# Ferrous Iron Transport Protein A and a Nanobody: A Walk Through the Mutants

Our target is ferrous iron transport protein A from Candidatus Cloacimonadota, possibly one domain of it.

Target sequence: MHSNRNRNRNRSRRFGARLFFAPKPCPCEKGECVPLKDLQEDQSAVITRNGNLATLERGLNQGMKITMFRNETSEPNLIIAVGDARYVLDRRLAAVIMVRVL

Starting nanobody, numbered sequentially along the chain: DVQLVESGGGSVQAGGSLRLSCAASGRTSSIVRMAWFRQAPGKEREFVVAIVWKNGYTSYADSVKGRFTISVDNAKDTVYLQMNSLKPEDTAVYYCAAETEENVYPDGGRYWGLGTQVTVSS

Predicted complex (target, then binder):
Amino acid sequence: MHSNRNRNRNRSRRFGARLFFAPKPCPCEKGECVPLKDLQEDQSAVITRNGNLATLERGLNQGMKITMFRNETSEPNLIIAVGDARYVLDRRLAAVIMVRVL
Amino acid sequence: DVQLVESGGGSVQAGGSLRLSCAASGRTSSIVRMAWFRQAPGKEREFVVAIVWKNGYTSYADSVKGRFTISVDNAKDTVYLQMNSLKPEDTAVYYCAAETEENVYPDGGRYWGLGTQVTVSS
């Protein structure tokens, strides 16, 4: 139920503490989830666990479908697509975001 | 809906081979991913291997890499699991699973077969 972050204008004075969303346990069977950094180019996946608040705010929530756009292992960043948007991610961050390949 | 029927299970001595089949029927055109899981007595069900229907990408559990190979016959809507160099710890009920465009995680809408027993004796 995290497909849409609420950016209510009544919260333009935004309370200083964000609500912390504990990541749901990965509902994958044992061994099924892999790190996002291991997703091959042109592969689609569903995010199964993400505890990083900044990327959650950008919509990389559990259940979100993503596609790997660029993943050159010699580079410190990779690029994923979420719908029409593209996101540059640090490879170290992608190592701790878990996905299940579609 | 999608129905899955596994076959090819049986008993084999350690070091032997078996080939499992999983035939899909029904609305098979919507299948996007096929996978094998296994469950040994007293243990939780665990992932073995998956294949993405359209591009053939495979993902193997570390415990089976190099010994097991998944393949697909798209004309028959069937996936196969070739299991070589079998070990007693591979003893389990093996389940085929299919996921469709409409049943993507996290809603848990994957289809399951009834399973086929694999027994590897030392």

Every structure and every binding outcome I describe here is computed by a model; none has been measured.

## Mutant 1: V52I/Y57K

Both mutations sit in CDR2 of the binder. The model gives no reliable placement for the starting nanobody, so we cannot say what Val52 or Tyr57 touches beforehand.

According to the structural model, V52I/Y57K increases binding to the target. This mutant becomes the template.

Ile52 now packs against the target's Leu102, while Lys57 makes only slight contact with the target's Asp42. My inference is that the larger nonpolar side chain of Ile52 suits Leu102, though the two mutations are not separated.

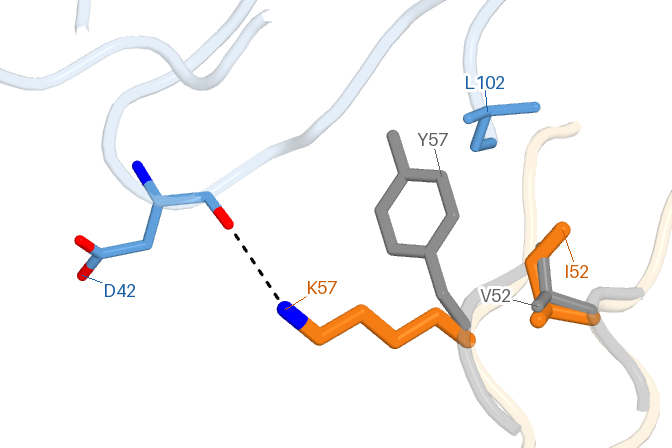
Close-up of V52I/Y57K, with the old side chains in gray, the new ones in orange and the target's Asp42 and Leu102 in blue. In every panel, a dashed line is a polar contact in that particular model; the text goes by what most predictions agree on, which may be fewer bonds.

## Mutant 2: N55T/P106D

Asn55, in CDR2, has no steady contact with the target. Pro106, in CDR3, packs on the target's Pro27 and Thr48. The mutations bring in a threonine and a negatively charged aspartate.

The N55T/P106D variant should, by prediction, bind the target less tightly than the template, which therefore stays in place.

The model does not settle on a pose for this mutant, so there are no new contacts to read. What we know of the old ones does not explain the result.

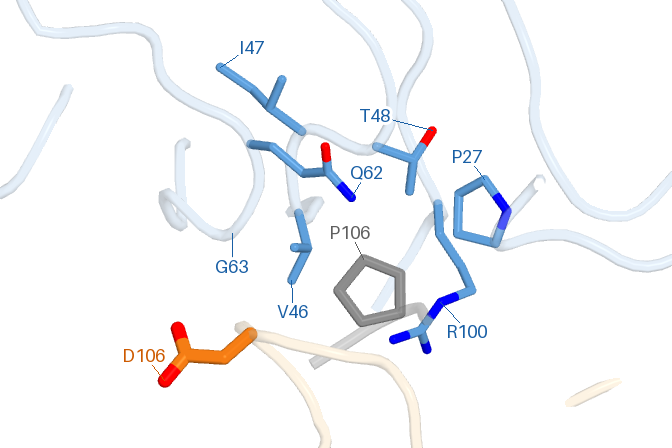
Close-up of P106D, laid onto the earlier design's pose, near the target's Pro27, Thr48 and Gln62.

## Mutant 3: K57W/E99L

Lys57 is the CDR2 residue that only grazes the target's Asp42. Glu99, in CDR3, forms a salt bridge with the target's Arg100 but also sits near the like-charged Glu32 of the target.

The binder is changed by K57W/E99L. What follows for binding, as predicted, is no net effect, and the template is kept.

The pose shifts. Trp57 packs on the target's Gln40 and Gln43, and Leu99 packs on Arg100. Elsewhere, the binder's Ile52 gains packing on Val101 and its Val104 on Leu102, while the backbone of Tyr105 hydrogen-bonds to Arg100. Perhaps the new packing roughly offsets the lost salt bridge.

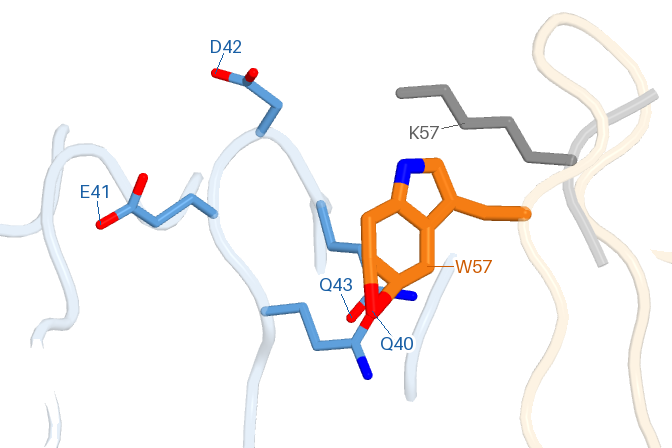
Close-up of K57W with the target's Gln40, Glu41, Asp42 and Gln43.

## Mutant 4: W53L/Y105D

Trp53, in CDR2, has no steady target contact. Tyr105, in CDR3, hydrogen-bonds through its side chain to the target's Gln62.

According to the structural model, W53L/Y105D strongly decreases binding to the target. We stay with the same template.

No dependable pose comes back, so the new contacts are unknown. A likely factor is that Asp105 puts a negative charge where an uncharged aromatic ring had been, but W53L changes at the same time.

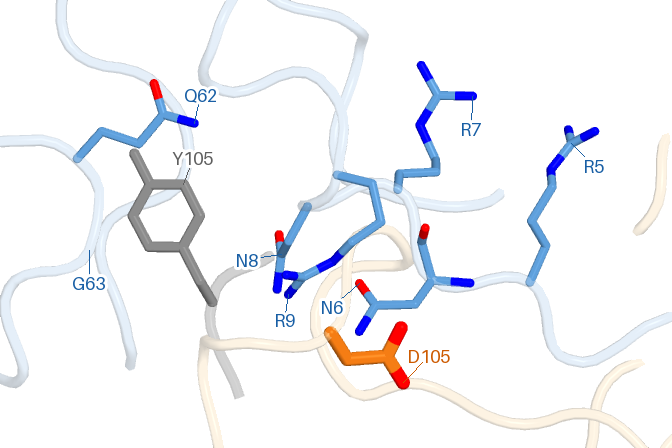
Close-up of Y105D, laid onto the earlier design's pose, near the target's Gln62, Gly63 and N-terminal residues Arg5 to Arg9.

## Mutant 5: R33L/Y111E

Arg33, in CDR1, forms a salt bridge with the target's Glu32. It also packs on the target's Arg100, despite the like charge. Tyr111, in CDR3, has no steady contact.

The R33L/Y111E variant should bind the target far less tightly than the template, according to the prediction. It is not carried forward.

The model cannot place this mutant with confidence. Leucine has no charge to pair with Glu32, which probably matters, although Y111E may contribute too.

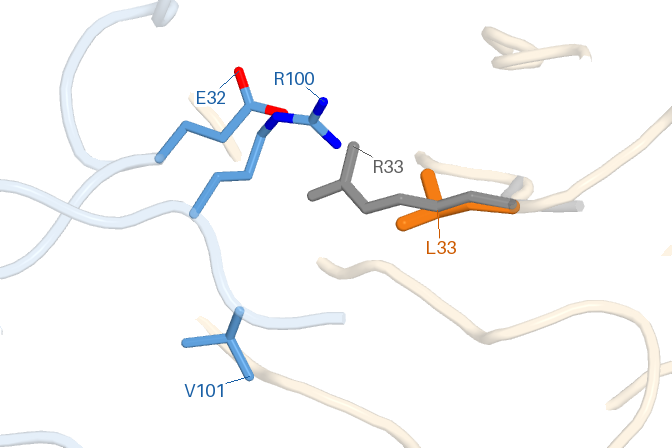
Close-up of R33L, laid onto the earlier design's pose, with the target's Glu32, Arg100 and Val101.

## Mutant 6: Y105K/P106R/D107Q/Y111Q

All four mutations are in CDR3. In the template, Tyr105 hydrogen-bonds to the target's Gln62, Pro106 packs on Pro27 and Thr48, Asp107 lightly touches Pro27 and Gln62, and Tyr111 has no steady contact.

The binder is changed by Y105K/P106R/D107Q/Y111Q. What follows for binding is a predicted impairment, so the template stands.

Again there is no trustworthy pose. The mutant adds two positive charges and removes a negative one, facing a target whose N-terminal stretch is rich in arginine. Charge repulsion is a plausible cause, not a demonstrated one.

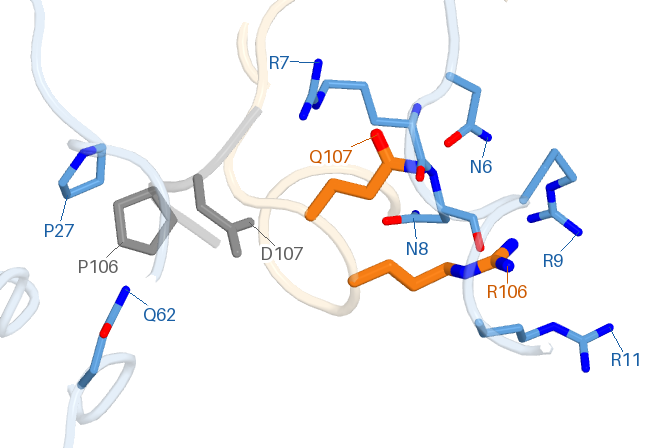
Close-up of P106R/D107Q, laid onto the earlier design's pose, near the target's Pro27, Gln62 and N-terminal arginines.

## Mutant 7: R33W/I52F

We return to Arg33, with its salt bridge to the target's Glu32 and its packing on Arg100. Its partner here is Ile52, which packs on the target's Leu102.

According to the structural model, R33W/I52F decreases binding to the target by a wide margin. The template does not change.

The pose is too uncertain to give new contacts. Tryptophan brings plenty of surface but no positive charge for Glu32, and that is the likelier problem. The effect of Phe52 cannot be isolated.

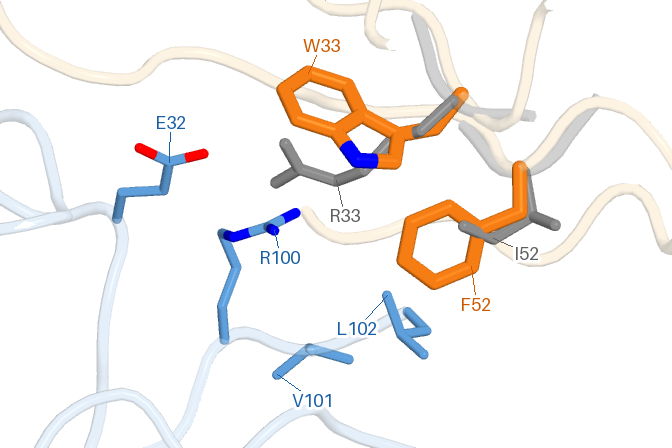
Close-up of R33W/I52F, laid onto the earlier design's pose, with the target's Glu32, Arg100, Val101 and Leu102.

## Mutant 8: N55T/K57W/E99L/P106D

This mutant combines the mutations of mutants 2 and 3. In the template, Asn55 has no steady contact, Lys57 grazes the target's Asp42, Glu99 forms a salt bridge with Arg100 near Glu32, and Pro106 packs on Pro27 and Thr48. You may like to guess before I go on.

The N55T/K57W/E99L/P106D variant should bind the target far more tightly than the template, as the model predicts. It becomes the new template.

The pose shifts. Trp57 packs on the target's Gln43 and Val101, Leu99 packs on Arg100, and Asp106 lightly touches Pro27 and Arg100. Thr55 still has no steady contact. The binder's Arg33 gains a side-chain hydrogen bond to the backbone of Val101, and Val104 packs on Leu102. Neither pair of mutations gives this gain alone, so the benefit seems to depend on the combination.

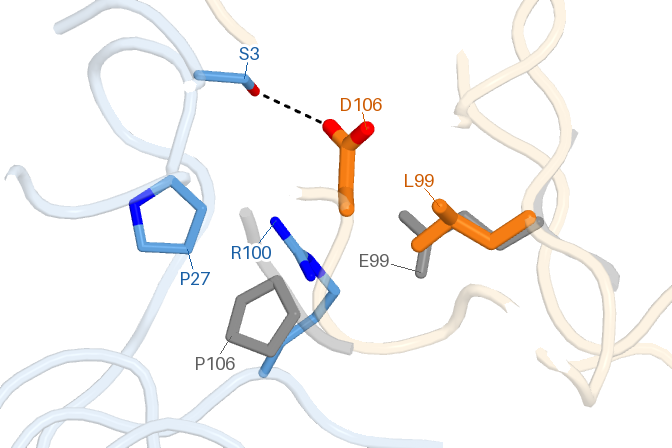
Close-up of E99L/P106D, with the old binder laid onto the new pose, near the target's Ser3, Pro27 and Arg100.

## Mutant 9: W57Y/D106P

Trp57 packs on the target's Gln43 and Val101, and Asp106 makes light contact with Pro27 and Arg100. One mutation swaps aromatic rings; the other restores the original proline.

The binder is changed by W57Y/D106P. What follows for binding is a large predicted impairment, and the template remains.

Tyr57 packs on and hydrogen-bonds to Gln43. Pro106 packs on Pro27, Val46, Thr48, Gln62 and Gly63. Yet the pose shifts, and the binder's Val104 loses its packing on Leu102. The added local contacts do not explain the drop; the smaller Tyr57 no longer packing on Val101 may be part of it.

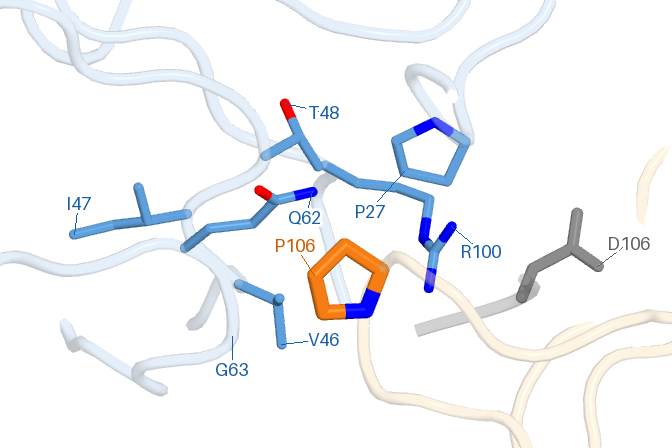
Close-up of D106P, with the old binder laid onto the new pose, near the target's Pro27, Val46, Thr48, Gln62 and Gly63.

## Mutant 10: V32A/R33L

Two CDR1 neighbors change. Val32 packs on the target's Leu102. Arg33 pairs with Glu32, packs on Arg100 and hydrogen-bonds through its side chain to the backbone of Val101.

According to the structural model, V32A/R33L greatly decreases binding to the target. The template is retained.

The model offers no firm pose. Losing the positive charge beside Glu32 is the probable main cost, with Ala32 also offering less nonpolar surface than valine.

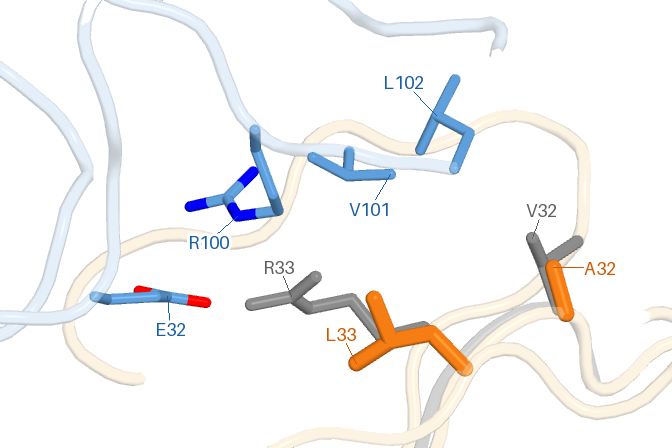
Close-up of V32A/R33L, laid onto the earlier design's pose, with the target's Glu32, Arg100, Val101 and Leu102.

## Mutant 11: R33M/R110I

Arg33 has the contacts just described. Arg110, in CDR3, also forms a salt bridge with the target's Glu32 and likewise lies near the like-charged Arg100.

The R33M/R110I variant should bind the target much less tightly than the template, on the model's prediction. We do not carry it forward.

With no settled pose, the new contacts stay unknown. Both positive charges facing Glu32 are gone, which is a reasonable explanation, though we cannot divide the loss between them.

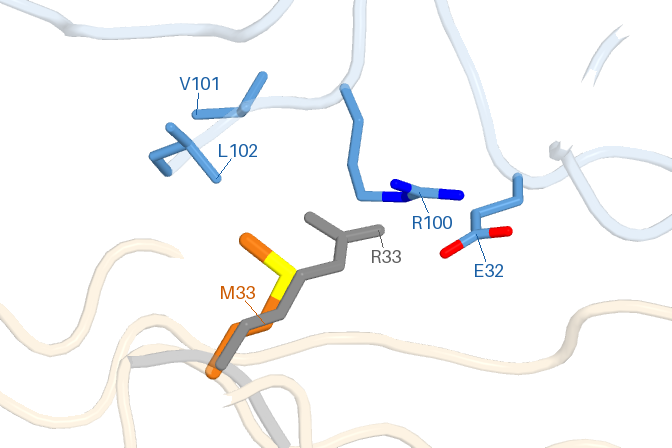
Close-up of R33M, laid onto the earlier design's pose, with the target's Glu32, Arg100, Val101 and Leu102.

## Mutant 12: L99V/D106Y/D107S/G108R

Four CDR3 positions change. Leu99 packs on the target's Arg100, Asp106 lightly touches Pro27 and Arg100, and neither Asp107 nor Gly108 has a steady contact.

The binder is changed by L99V/D106Y/D107S/G108R. What follows for binding is a severe impairment, as predicted, and the template is unchanged.

The binding pose is unresolved. Two negative charges disappear and a positive one arrives, which may suit this arginine-rich target poorly. The individual contributions remain unknown.

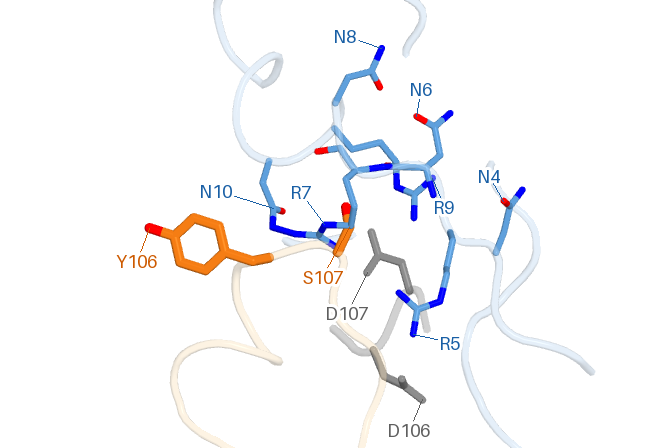
Close-up of D106Y/D107S, laid onto the earlier design's pose, near the target's N-terminal residues Asn4 to Asn10.

## Mutant 13: W57T/V104Y

Trp57 packs on the target's Gln43 and Val101. Val104, in CDR3, packs on Val46 and Leu102, and its backbone hydrogen-bonds to Arg100.

According to the structural model, W57T/V104Y decreases binding to the target. The template holds.

This time there is a pose to inspect, and it has shifted. Thr57 only skims Gln43 and Leu102. Tyr104 packs on Leu102 and forms a backbone-to-backbone hydrogen bond with the target's Cys26. Threonine's much smaller surface probably contributes to the loss.

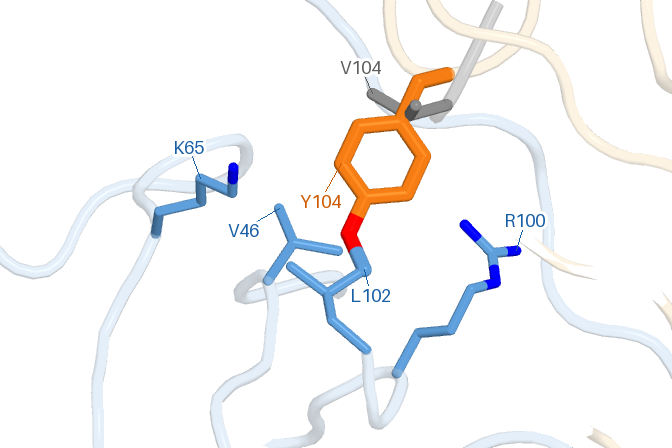
Close-up of V104Y, with the old binder laid onto the new pose, near the target's Val46, Lys65, Arg100 and Leu102.

## Mutant 14: D106T/D107E/G108L/R110L

In CDR3, Asp106 lightly touches the target's Pro27 and Arg100, Asp107 and Gly108 lack steady contacts, and Arg110 forms its salt bridge with Glu32.

The D106T/D107E/G108L/R110L variant should bind the target far less tightly than the template, the model predicts. The template stays.

No reliable pose emerges. Leu110 cannot pair with Glu32, so the missing charge is a fair suspect among four simultaneous mutations.

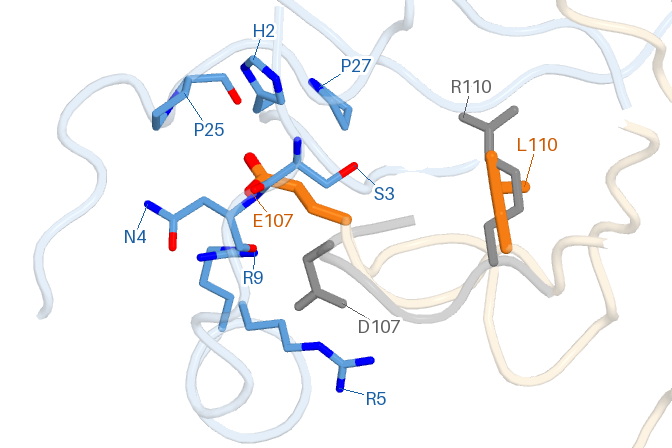
Close-up of D107E/R110L, laid onto the earlier design's pose, near the target's Pro25, Pro27 and N-terminal residues.

## Mutant 15: Y105F/R110N

Tyr105 packs on the target's Pro27, Val46, Gln62 and Gly63. Its side chain hydrogen-bonds to Gln62, and its backbone to Arg100. Arg110 forms a salt bridge with Glu32.

The binder is changed by Y105F/R110N. What follows for binding is, by prediction, a large impairment; the template is not replaced.

The model leaves the pose open. Phe105 lacks the hydroxyl and Asn110 lacks the charge, so each loses a polar interaction. Which loss matters more is not resolved.

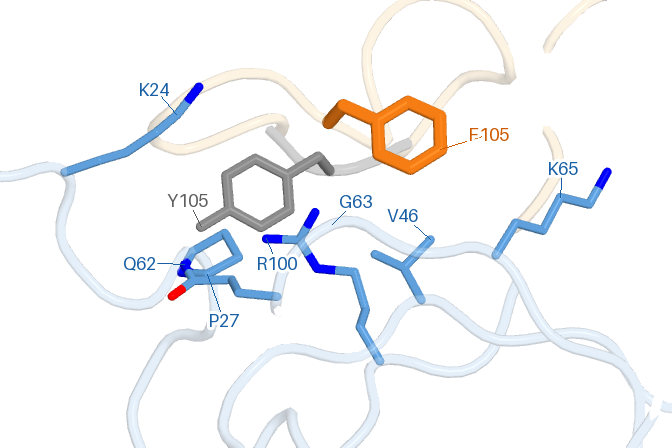
Close-up of Y105F with the target's Pro27, Val46, Gln62, Gly63 and Arg100.

## Mutant 16: I52V/W57Y/L99E/D106P

Ile52 packs on the target's Val101 and Leu102, Trp57 on Gln43 and Val101, and Leu99 on Arg100. Asp106 lightly touches Pro27 and Arg100.

According to the structural model, I52V/W57Y/L99E/D106P sharply decreases binding to the target. We keep the template.

The contacts cannot be read with confidence. Val52 and Tyr57 are both smaller than the residues they replace, so reduced packing is a sensible inference, but four mutations are entangled.

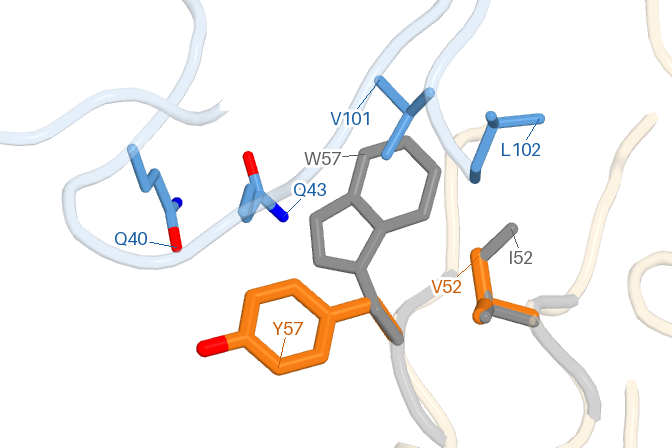
Close-up of I52V/W57Y, laid onto the earlier design's pose, with the target's Gln40, Gln43, Val101 and Leu102.

## Mutant 17: E101Q/V104Q

Glu101, in CDR3, makes slight contact with the target's Lys65. Val104 packs on Val46 and Leu102, with its backbone hydrogen-bonded to Arg100.

The E101Q/V104Q variant should bind the target far less tightly than the template, again as a prediction. It is set aside.

No clear pose is available. Gln104 places a polar side chain where valine met nonpolar Val46 and Leu102, a likely mismatch, although E101Q also removes a charge near Lys65.

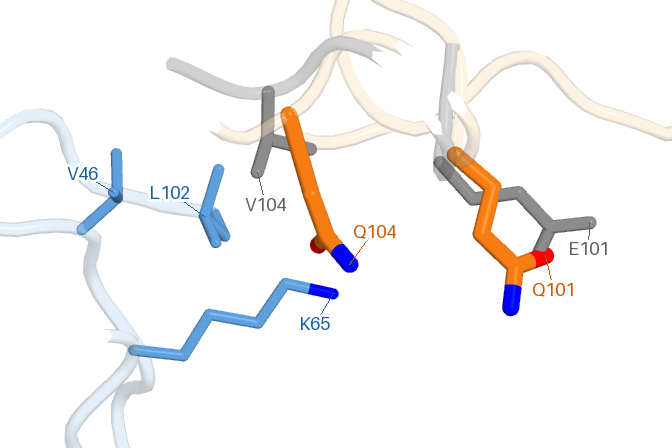
Close-up of E101Q/V104Q, laid onto the earlier design's pose, with the target's Val46, Lys65 and Leu102.

## Mutant 18: W53L/Y105H

Trp53 has no steady target contact. Tyr105 packs on the target's Pro27, Val46, Gln62 and Gly63, with a side-chain hydrogen bond to Gln62 and a backbone one to Arg100.

The binder is changed by W53L/Y105H. What follows for binding is a predicted enhancement, and this mutant replaces the template.

The pose shifts. His105 hydrogen-bonds through its side chain to the backbone of Gly63, Leu53 still has no steady contact, and the binder's Arg45 now packs on Glu29. Histidine keeps an aromatic, polar side chain at 105, which may help, but the contacts do not fully explain the gain.

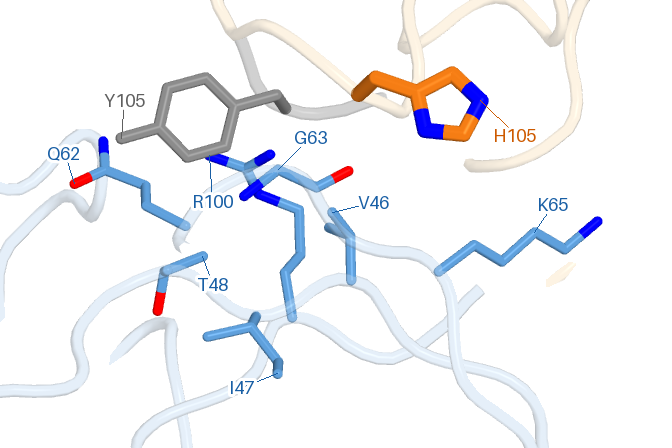
Close-up of Y105H with the target's Val46, Gln62, Gly63, Lys65 and Arg100.

## The final design

Mutant 18 is the best design overall, predicted to bind far better than the starting nanobody. The model's confidence in its interface is moderate.

Final nanobody sequence: DVQLVESGGGSVQAGGSLRLSCAASGRTSSIVRMAWFRQAPGKEREFVVAIILKTGWTSYADSVKGRFTISVDNAKDTVYLQMNSLKPEDTAVYYCAALTEENVHDDGGRYWGLGTQVTVSS

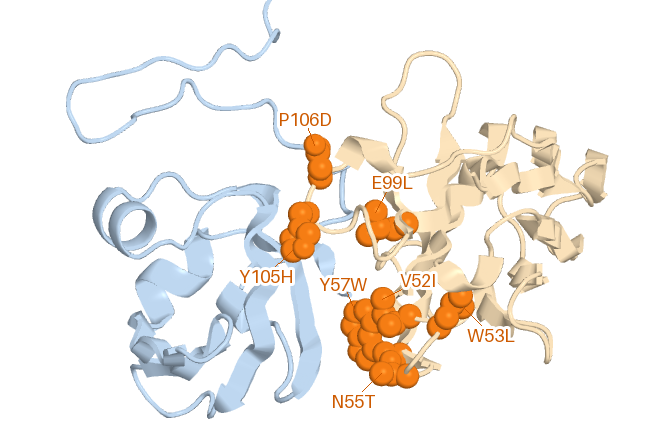
The whole final complex, with the target in pale blue, the binder in pale orange and the side chains that differ from the start as orange spheres.

## What this target wants from a binder

The predictions favor positive charge facing the target's Glu32. Binder Arg33 and Arg110 both supply it, and every mutant that replaces either one falls far behind. Each replacement has a partner mutation, so the evidence is consistent rather than clean. Keep both arginines, and avoid uncharged substitutes.

Next comes a nonpolar patch around the target's Val101 and Leu102. Ile52, Trp57 and Val104 of the binder cover it. The predictions favor Ile over Val or Phe at 52, Trp over Tyr or Thr at 57, and Val over Tyr or Gln at 104, again from combined mutations. Leu99 packs on Arg100 and belongs to the successful combination, but its own share is unknown.

Position 105 faces the target's Gly63 and seems to want a side chain that is both aromatic and polar. His is in the best design and Tyr serves before it, while mutants with Asp, Lys or Phe do worse. Position 106 is a lesson in context: Asp accompanies a loss in one template and a large gain alongside Trp57 and Leu99. Extra positive charge at 106 or 108 appears only in mutants that lose, so it is best treated with caution.

Finally, the framework takes part. Arg45 forms a salt bridge with the target's Glu29, Phe37 and Trp112 pack on that same residue, and Phe47 packs on Gly31 and Glu32. Glu44 and Glu46 pack on the target's Lys30. None of these positions is varied here, so their importance is inferred from contacts alone; the cautious choice is to leave them as they are.